# Side-chain preferences of a nanobody modelled against a bacterial DUF1844 domain-containing protein

Target, a bacterial DUF1844 domain-containing protein or one domain of it: MEEQQPQSEQATQEEQAQKQPVDVVTFVLWLIDELQAQAWIKMGLWKDPISGELHTDLPQAKIAIDGVAALAEVLKPHITDSQRRDLERLLTDLRLNFVQRSAGG

Starting binder, a nanobody (VHH): EVQLVESGGGLVQPGGSLRLSCAASGFPLEYYRISWVRQAPGKGLEWIGRIIILGLTKYNPSLKSLVTISRDNSKNTLYLQMNSLRAEDTATYYCARSHGEGYGFDYWGQGTTVTVSS

A model of the two together, with the target as the first chain:
């Protein structure tokens, strides 16, 4: 299900699109969310949404985790201390699960 | 077992406010994308909004001024605050878990019904 965003100049009354240009920090946080979801899926810990089954592809999971780490580094000086701690916890959890999936199967 | 349980619905007068809860169990709410969705009697599903990592929210533009989604990770519970309710907000309200845009929802609650009526 996808939400349609209005164009930037119109949606003053109740708008989902901003009355200003898209905030890039927020946009990158949404990209991080997409990549972290893919990491969980590719580690076989979340069901693949197309097949409905668990599948594992650790090389792809690694790409997704490395993407999260790189984007988080870019964001660190632009987000709050609370957000930074949340991202660090996410990465720790992703990496721990990646190691566990790689070692035990 | 993954479960989502909505509560807090009921009868409310026009202009009133209501806060719905969605208690999650079997998974940590913090990393998952959870949406509020509603269905008015005889109508299709209407997406209200979503919360994702770090508490970021995105709303249906037509509802953005009327609703606020929040989350309490320590209680593993999601909330929908609704204000200035109108008869057209009468619906069953569900929370639903998804894996990303365009992927659909894998778990739904049973819903809680809100009736806005004088």
């Amino acid at each position: 299900m996808e939400e349609q965003q209005p164009q930037s100049e119109q949606a003053t009354q109740e708008e989902q699109a901003q009355k200003q240009p898209v905030d890039v920090v927020t946009f990158v946080l949404w990209l991080i969310d997409e990549l972290q979801a893919q990491a969980w899926i590719k580690m076989g810990l979340w069901k693949d949404p197309i097949s409905g089954e668990l599948h594992t592809d650790l090389p792809q999971a690694k790409i997704a985790i490395d993407g999260v780490a790189a984007l988080a580094e870019v964001l660190k000086p632009h987000i709050t201390d609370s957000q930074r701690r949340d991202l660090e916890r996410l990465l720790t959890d992703l990496r721990l699960n990646f190691v566990q999936r790689s070692a035990g199967g | 077992e993954v479960q989502l349980v909505e509560s807090g619905g009921g009868l409310v007068q026009p202009g009133g406010s209501l806060r719905l809860s969605c208690a999650a169990s079997g998974f940590p709410l913090e990393y998952y994308r959870i949406s509020w969705v509603r269905q008015a009697p005889g109508k299709g599903l209407e997406w209200i909004g979503r919360i994702i990592i770090l508490g970021l929210t995105k709303y249906n533009p037509s509802l953005k001024s009327l609703v606020t989604i929040s989350r309490d990770n320590s209680k593993n519970t999601l909330y929908l605050q609704m204000n200035s309710l109108r008869a057209e907000d009468t619906a069953t309200y569900y929370c639903a878990r998804s894996h990303g845009e365009g992927y659909g929802f894998d778990y739904w609650g049973q819903g809680t019904t809100v009736t806005v009526s004088s």

The site was largely helical, comprising target residues from Leu29 to Trp40 and from Gln83 to Asp93, plus a loop bearing Trp46 and Pro49. In the binder's CDR1, Tyr31 lay against target Trp40, Leu90 and Asp93, while Arg33 paired with target Asp33 and Glu34. CDR2 presented aliphatic side chains to both helical stretches, and CDR3 reached the loop.

All structures and effects on binding reported here were computed predictions, not laboratory measurements. Each mutant was built from, and compared with, the best design so far, termed the template. Residues are numbered sequentially along each chain rather than by an antibody scheme, and edits always refer to the binder.

## 1. Ile52→Trp

Per the model, binding after Ile52→Trp moved downward relative to the template. Ile52 in CDR2 had rested against target Trp30 and Asp33, whereas the mutant could not be placed reliably. An indole may have been too bulky for this space. The starting design remained the template.

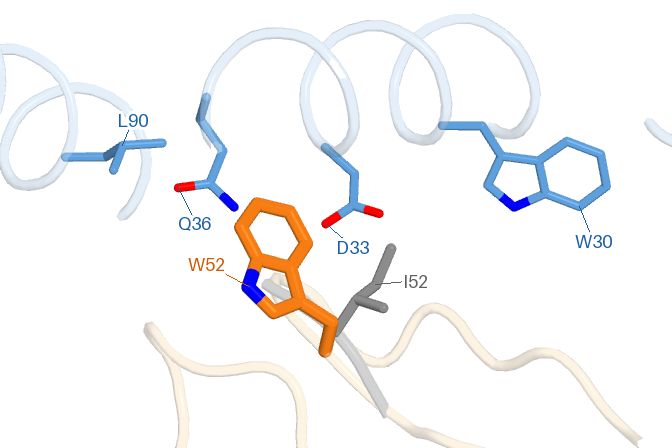
Ile52→Trp, with the old side chain in gray, the new one in orange, and target Trp30, Asp33, Gln36 and Leu90 in blue. In every panel, a dashed line is a polar contact in that particular model; the text follows the consensus of the predictions, so the two can differ.

## 2. Arg33→Val + His99→Pro

Arg33→Val + His99→Pro seemed to hurt predicted binding. Arg33 had formed salt bridges with target Asp33 and Glu34, and His99 in CDR3 had lain against target Trp46 and Pro49. The mutant gave no dependable pose, so the loss could not be assigned to either edit, and the pair was dropped.

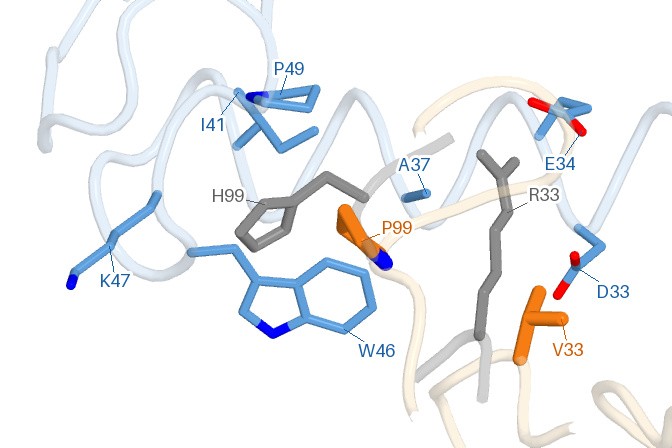
Arg33→Val + His99→Pro, with target Asp33, Glu34, Trp46 and Pro49.

## 3. Phe105→Leu

Modelled binding strength for the Phe105→Leu mutant seemed about level with the template, which was retained. Phe105 in CDR3 had only grazed target Met1, and leucine made no lasting contact. The pose shifted and binder Arg33 lost its packing and hydrogen bond with target Asp33, apparently at little cost.

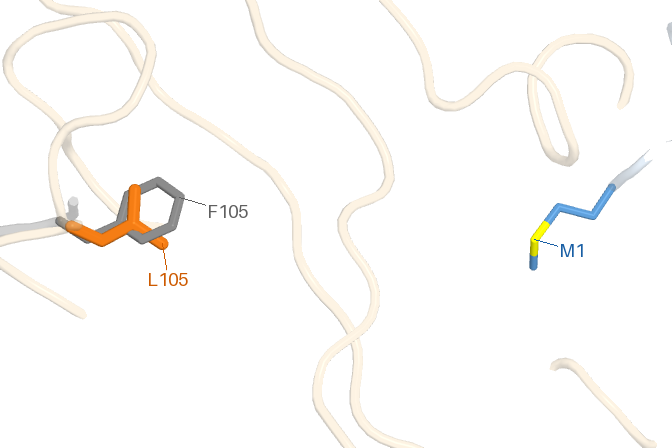
Phe105→Leu, with target Met1.

## 4. Gly100→Ser + Gly102→Arg

With Gly100→Ser + Gly102→Arg, predicted affinity for the target improved, and the mutant became the template. Of these CDR3 glycines, only Gly100 had brushed target Glu34; both replacements did so. The binder shifted, its Arg33 losing the packing and hydrogen bond with target Asp33 and its Lys58 leaving target Trp30. These contacts did not explain the gain, although a less flexible loop or a positive charge near the glutamate may have contributed.

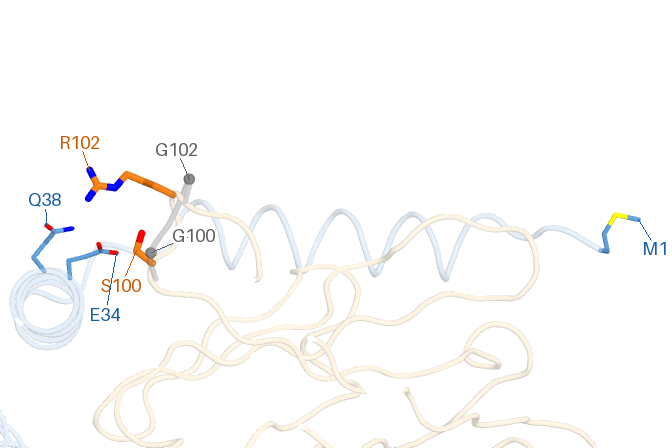
Gly100→Ser + Gly102→Arg, with target Met1, Glu34 and Gln38.

## 5. Ile52→Arg

According to the model, binding fell after Ile52→Arg, and the edit was discarded. Like isoleucine, arginine lay against target Trp30 and Asp33, and it added a salt bridge to the latter, but the pose moved. Together with the tryptophan result, this suggested that the position suited a compact nonpolar side chain.

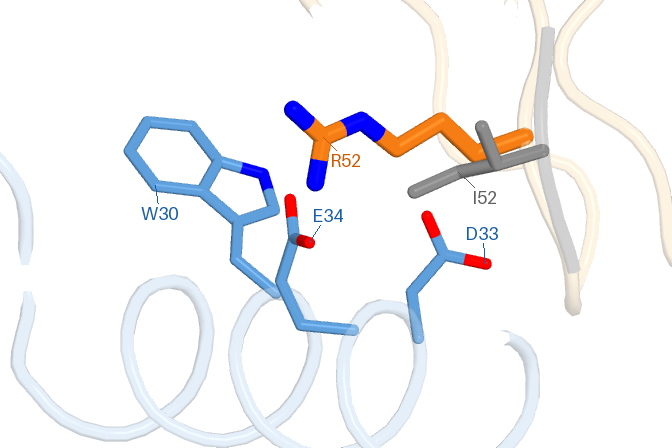
Ile52→Arg, with target Trp30, Asp33 and Glu34.

## 6. Tyr31→Asn

Tyr31→Asn appeared to hurt predicted binding severely. The tyrosine had packed against target Trp40, Leu90 and Asp93, with hydrogen bonds to Asp93 and, through its backbone, to target Gln36. No reliable pose emerged with asparagine, which is polar but probably too small to replace the ring's packing. Tyr31 was kept.

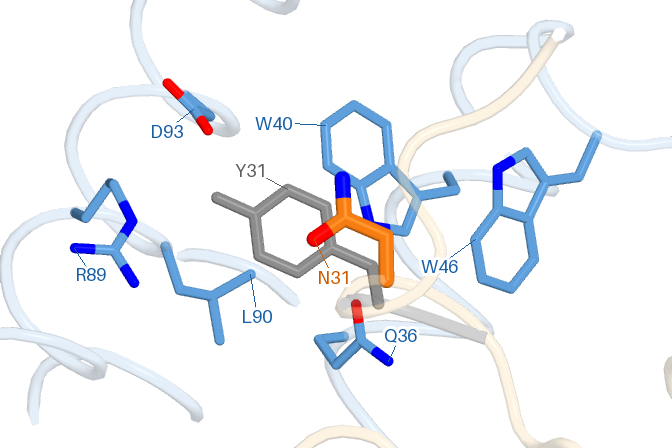
Tyr31→Asn laid onto the template's pose, with target Gln36, Trp40, Leu90 and Asp93.

## 7. Arg33→Thr

Computed binding strength for the Arg33→Thr mutant was higher than for the template, which it replaced. Threonine gave up the salt bridges to target Asp33 and Glu34 and only skimmed Asp33. Elsewhere, binder Ser100 gained a hydrogen bond to target Glu34, binder Arg102 packed against the same glutamate, and binder Arg50 met target Trp30. The shorter side chain plausibly freed the glutamate for CDR3.

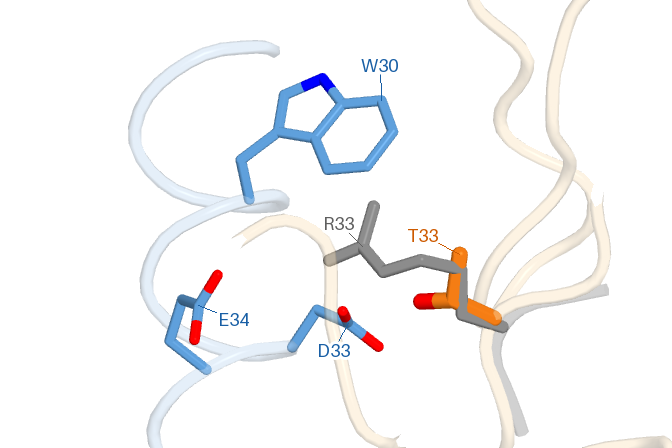
Arg33→Thr, with target Trp30, Asp33 and Glu34.

## 8. Ser100→Thr + Tyr103→Arg

Predicted affinity worsened sharply with Ser100→Thr + Tyr103→Arg, and neither edit was kept. Threonine touched target Glu34 without serine's hydrogen bond, while arginine stayed on target Pro49 but lacked tyrosine's hydrogen bond to target Gln38. In the shifted pose, binder Arg102 also stopped packing against the glutamate. Either edit could have been responsible.

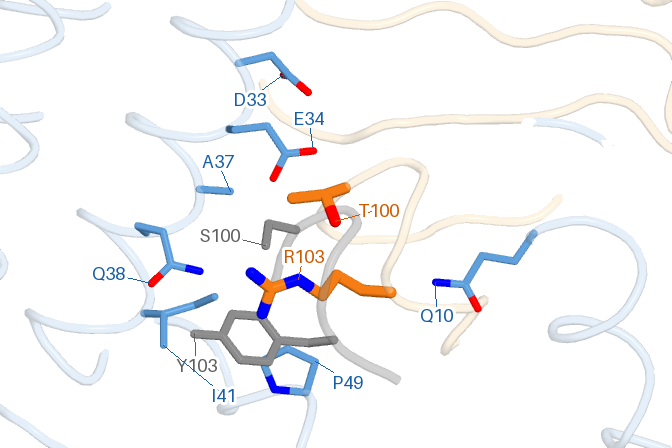
Ser100→Thr + Tyr103→Arg, with target Glu34, Gln38 and Pro49.

## 9. Ile53→Phe + Lys58→Tyr

In the model, binding after Ile53→Phe + Lys58→Tyr dropped below that of the template, which stood. In CDR2, Ile53 had contacted target Ile32, Asp33 and Gln36; phenylalanine exchanged Gln36 for target Leu87 and Leu90 and added a backbone hydrogen bond to Asp33. Tyr58 lost lysine's contact with target Trp30, from which binder Arg50 also withdrew. Uncovering that tryptophan may have outweighed the new packing, but the edits were not separated.

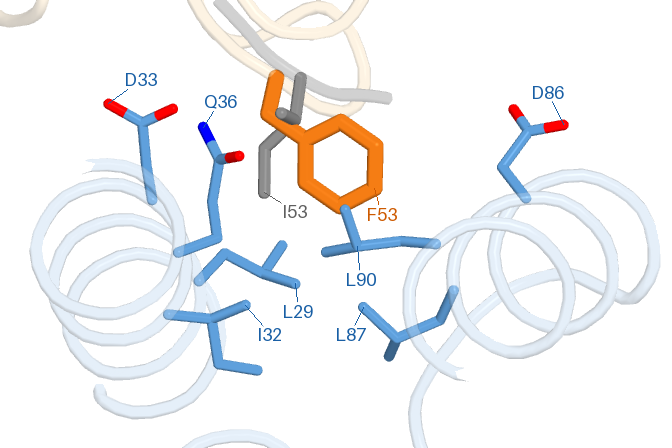
Ile53→Phe, with target Ile32, Asp33, Gln36, Leu87 and Leu90.

## 10. Ser100→Asn + Arg102→Thr

Ser100→Asn + Arg102→Thr seemed to weaken modelled binding and was set aside. Asparagine preserved the hydrogen bond to target Glu34 and added packing, but threonine scarcely reached the glutamate with which arginine had formed a salt bridge. The lost charge pair was a plausible cause, though this mutant did not isolate it.

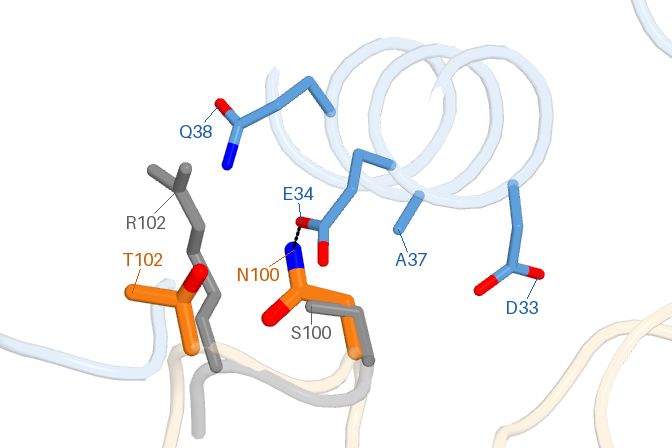
Ser100→Asn + Arg102→Thr, with target Asp33, Glu34, Ala37 and Gln38.

## 11. Thr57→Ile + Tyr103→Arg

Expected binding strength for the Thr57→Ile + Tyr103→Arg mutant was far lower than for the template, which was retained. Thr57 in CDR2 had made only glancing contact with target Trp30, whereas Tyr103 had engaged target Gln38 and Pro49. The mutant had no trustworthy pose. A second large loss involving Tyr103→Arg cast suspicion on that edit, without proof.

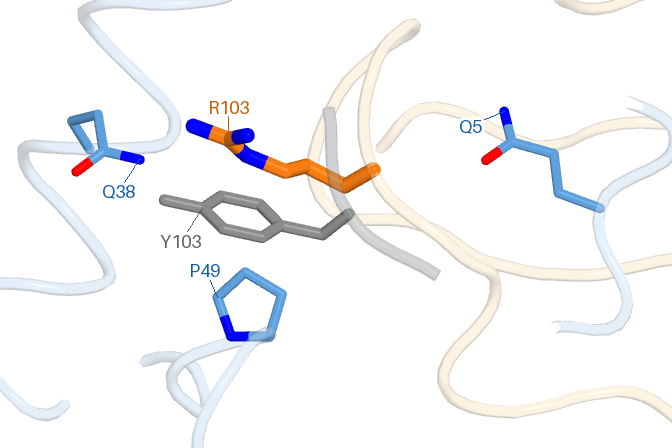
Tyr103→Arg, with target Gln5, Gln38 and Pro49.

## 12. Arg102→Phe

Following Arg102→Phe, computed affinity for the target worsened. Phenylalanine still lay against target Glu34 but could not reproduce the salt bridge. Packing alone therefore appeared insufficient beside this acidic residue, and arginine was kept.

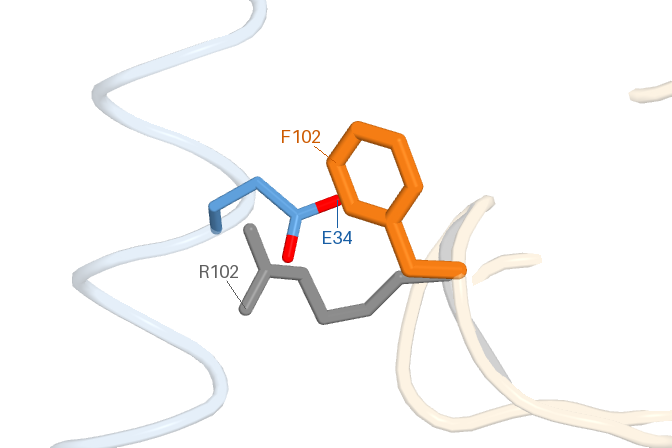
Arg102→Phe, with target Glu34.

## 13. Tyr103→Ala

Per the model, binding moved steeply downward after Tyr103→Ala. Alanine lost the hydrogen bond to target Gln38 and most of the contact with target Pro49. Binder His99 also traded target Ile41 and Pro49 for Lys47, and binder Ser100 lost its bond to target Glu34. The tyrosine, which was retained, thus seemed to brace the surrounding loop as well as make its own contacts.

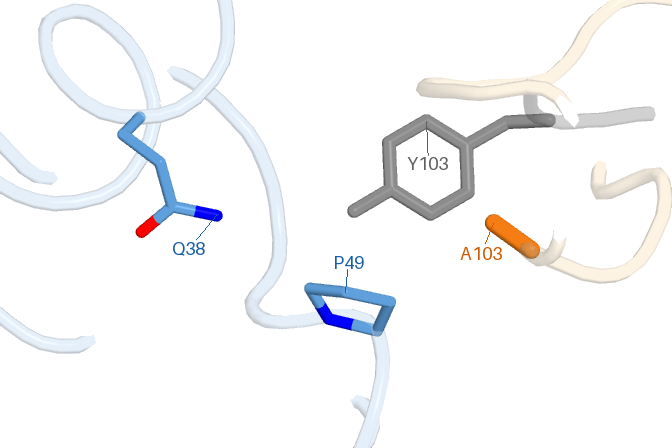
Tyr103→Ala, with target Gln38 and Pro49.

## 14. Ser100→Gly

The reversion Ser100→Gly seemed to hurt predicted binding and was not adopted. The hydrogen bond to target Glu34 disappeared and the pose shifted. Binder Arg102 lost its salt bridge and binder His99 its contacts with target Ile41 and Lys47, although binder Tyr103 reached target Ile50. Serine therefore contributed in its own right, perhaps by tethering CDR3 to the glutamate.

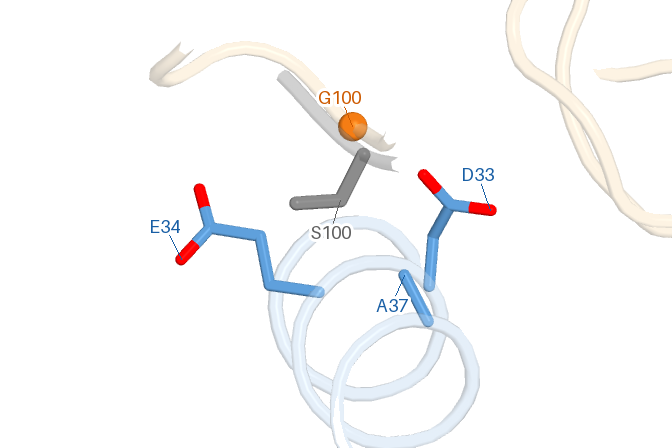
Ser100→Gly, with target Asp33, Glu34 and Ala37.

## 15. His99→Pro

Predicted binding strength for the His99→Pro mutant exceeded that of the template, and the edit was carried forward. Proline kept the packing against target Trp46 and Pro49 but gave up target Ile41 and a hydrogen bond to the backbone of target Lys47. As the pose adjusted, binder Glu101 gained a hydrogen bond to target Trp30, binder Arg50 lost its packing there, and binder Leu56 moved from target Leu29 to Thr26.

Proline's restricted backbone may have favored a useful loop shape. Its earlier loss alongside Arg33→Val could have reflected the valine or the different template.

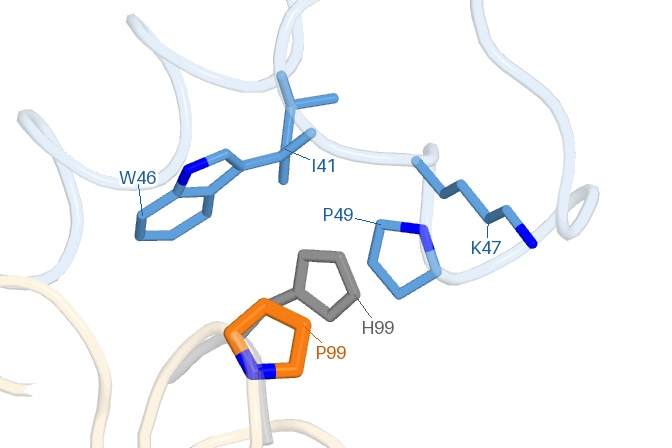
His99→Pro, with target Ile41, Trp46, Lys47 and Pro49.

## 16. Ile53→Lys

With Ile53→Lys, modelled affinity worsened greatly, and the template was unchanged. Isoleucine had fitted against target Ile32, Asp33 and Gln36, whereas the mutant could not be positioned with confidence. Despite the nearby aspartate, burying a charge on this partly hydrophobic surface was probably costly.

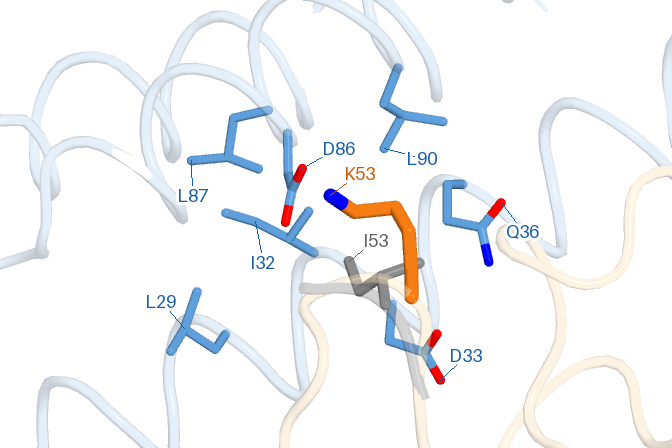
Ile53→Lys, with target Ile32, Asp33, Gln36, Leu87 and Leu90.

## 17. Phe105→Pro

According to the model, binding moved upward after Phe105→Pro, and the mutant became the template. Neither residue held a steady contact with the target. The pose nevertheless changed, adding backbone hydrogen bonds from binder Ile53 to target Asp33 and from binder Glu101 and Arg102 to target Glu34. Since leucine had been neutral on an earlier template, the gain more likely reflected proline's backbone constraint than removal of the aromatic ring.

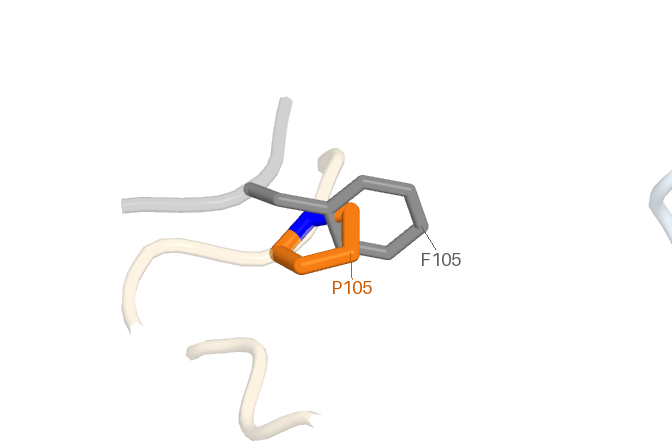
Phe105→Pro, with no target residue near enough to be drawn.

## 18. Arg50→Gln

Arg50→Gln seemed roughly neutral for predicted binding and was not adopted. Glutamine in CDR2 packed against target Trp30, which arginine had only brushed, and binder Lys58 and Glu101 joined it there. Binder Leu56 returned from target Thr26 to Leu29, while binder Ile53 lost its backbone bond to target Asp33. The gains and losses apparently cancelled.

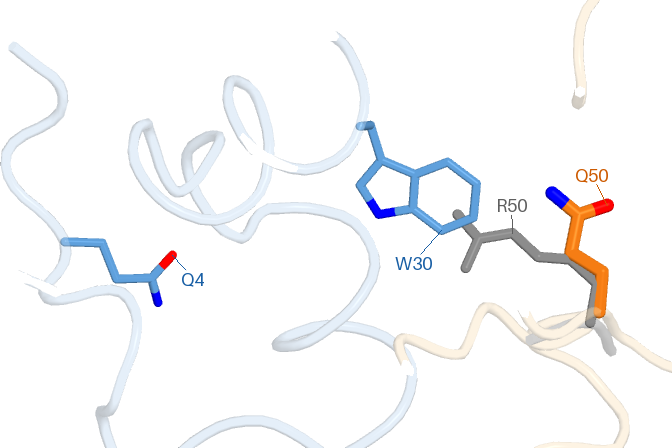
Arg50→Gln, with target Gln4 and Trp30.

## The final design and the target's preferences

The best design of the series was mutant 17, which carried Arg33→Thr + His99→Pro + Gly100→Ser + Gly102→Arg + Phe105→Pro. It ranked far above the start in predicted binding, and its interface was modelled with confidence.

Final sequence: EVQLVESGGGLVQPGGSLRLSCAASGFPLEYYTISWVRQAPGKGLEWIGRIIILGLTKYNPSLKSLVTISRDNSKNTLYLQMNSLRAEDTATYYCARSPSERYGPDYWGQGTTVTVSS

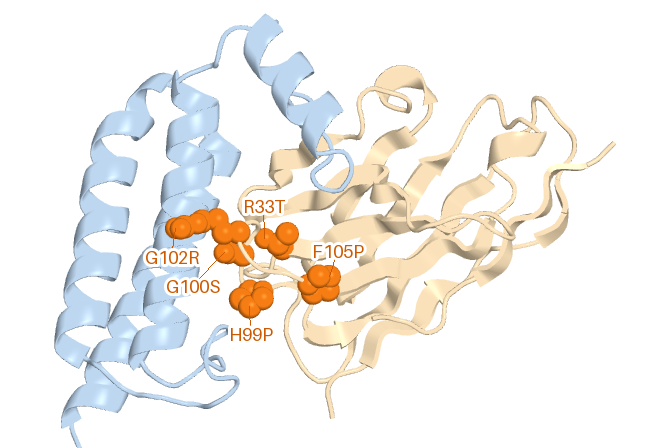
The whole final complex, with the target in pale blue, the binder in pale orange and side chains differing from the start as orange spheres.

The predictions favored an aromatic anchor at binder Tyr31, set against target Trp40, Trp46, Leu90 and Asp93, and compact hydrophobic residues at binder positions 52 and 53, along the target helix from Trp30 to Gln36. Binder Glu30, Tyr32 and Leu54 contacted target Arg89, Trp46 and Leu87, respectively, but were never varied.

In CDR3, the predictions favored a small hydrogen-bonding residue at 100 and arginine at 102, both facing target Glu34, although in the final pose Arg102 offered packing and a backbone hydrogen bond rather than a salt bridge. They also favored binder Tyr103 spanning target Gln38 and Pro49, prolines at binder positions 99 and 105, and threonine over arginine at binder position 33.

The changes to avoid in the binder, on these predictions, were tryptophan or arginine at 52, lysine at 53, loss of the tyrosine at 31 or 103, glycine at 100 and an uncharged residue at 102. Positive charge near the target's acidic residues was favored only at a position that seemed to accommodate it.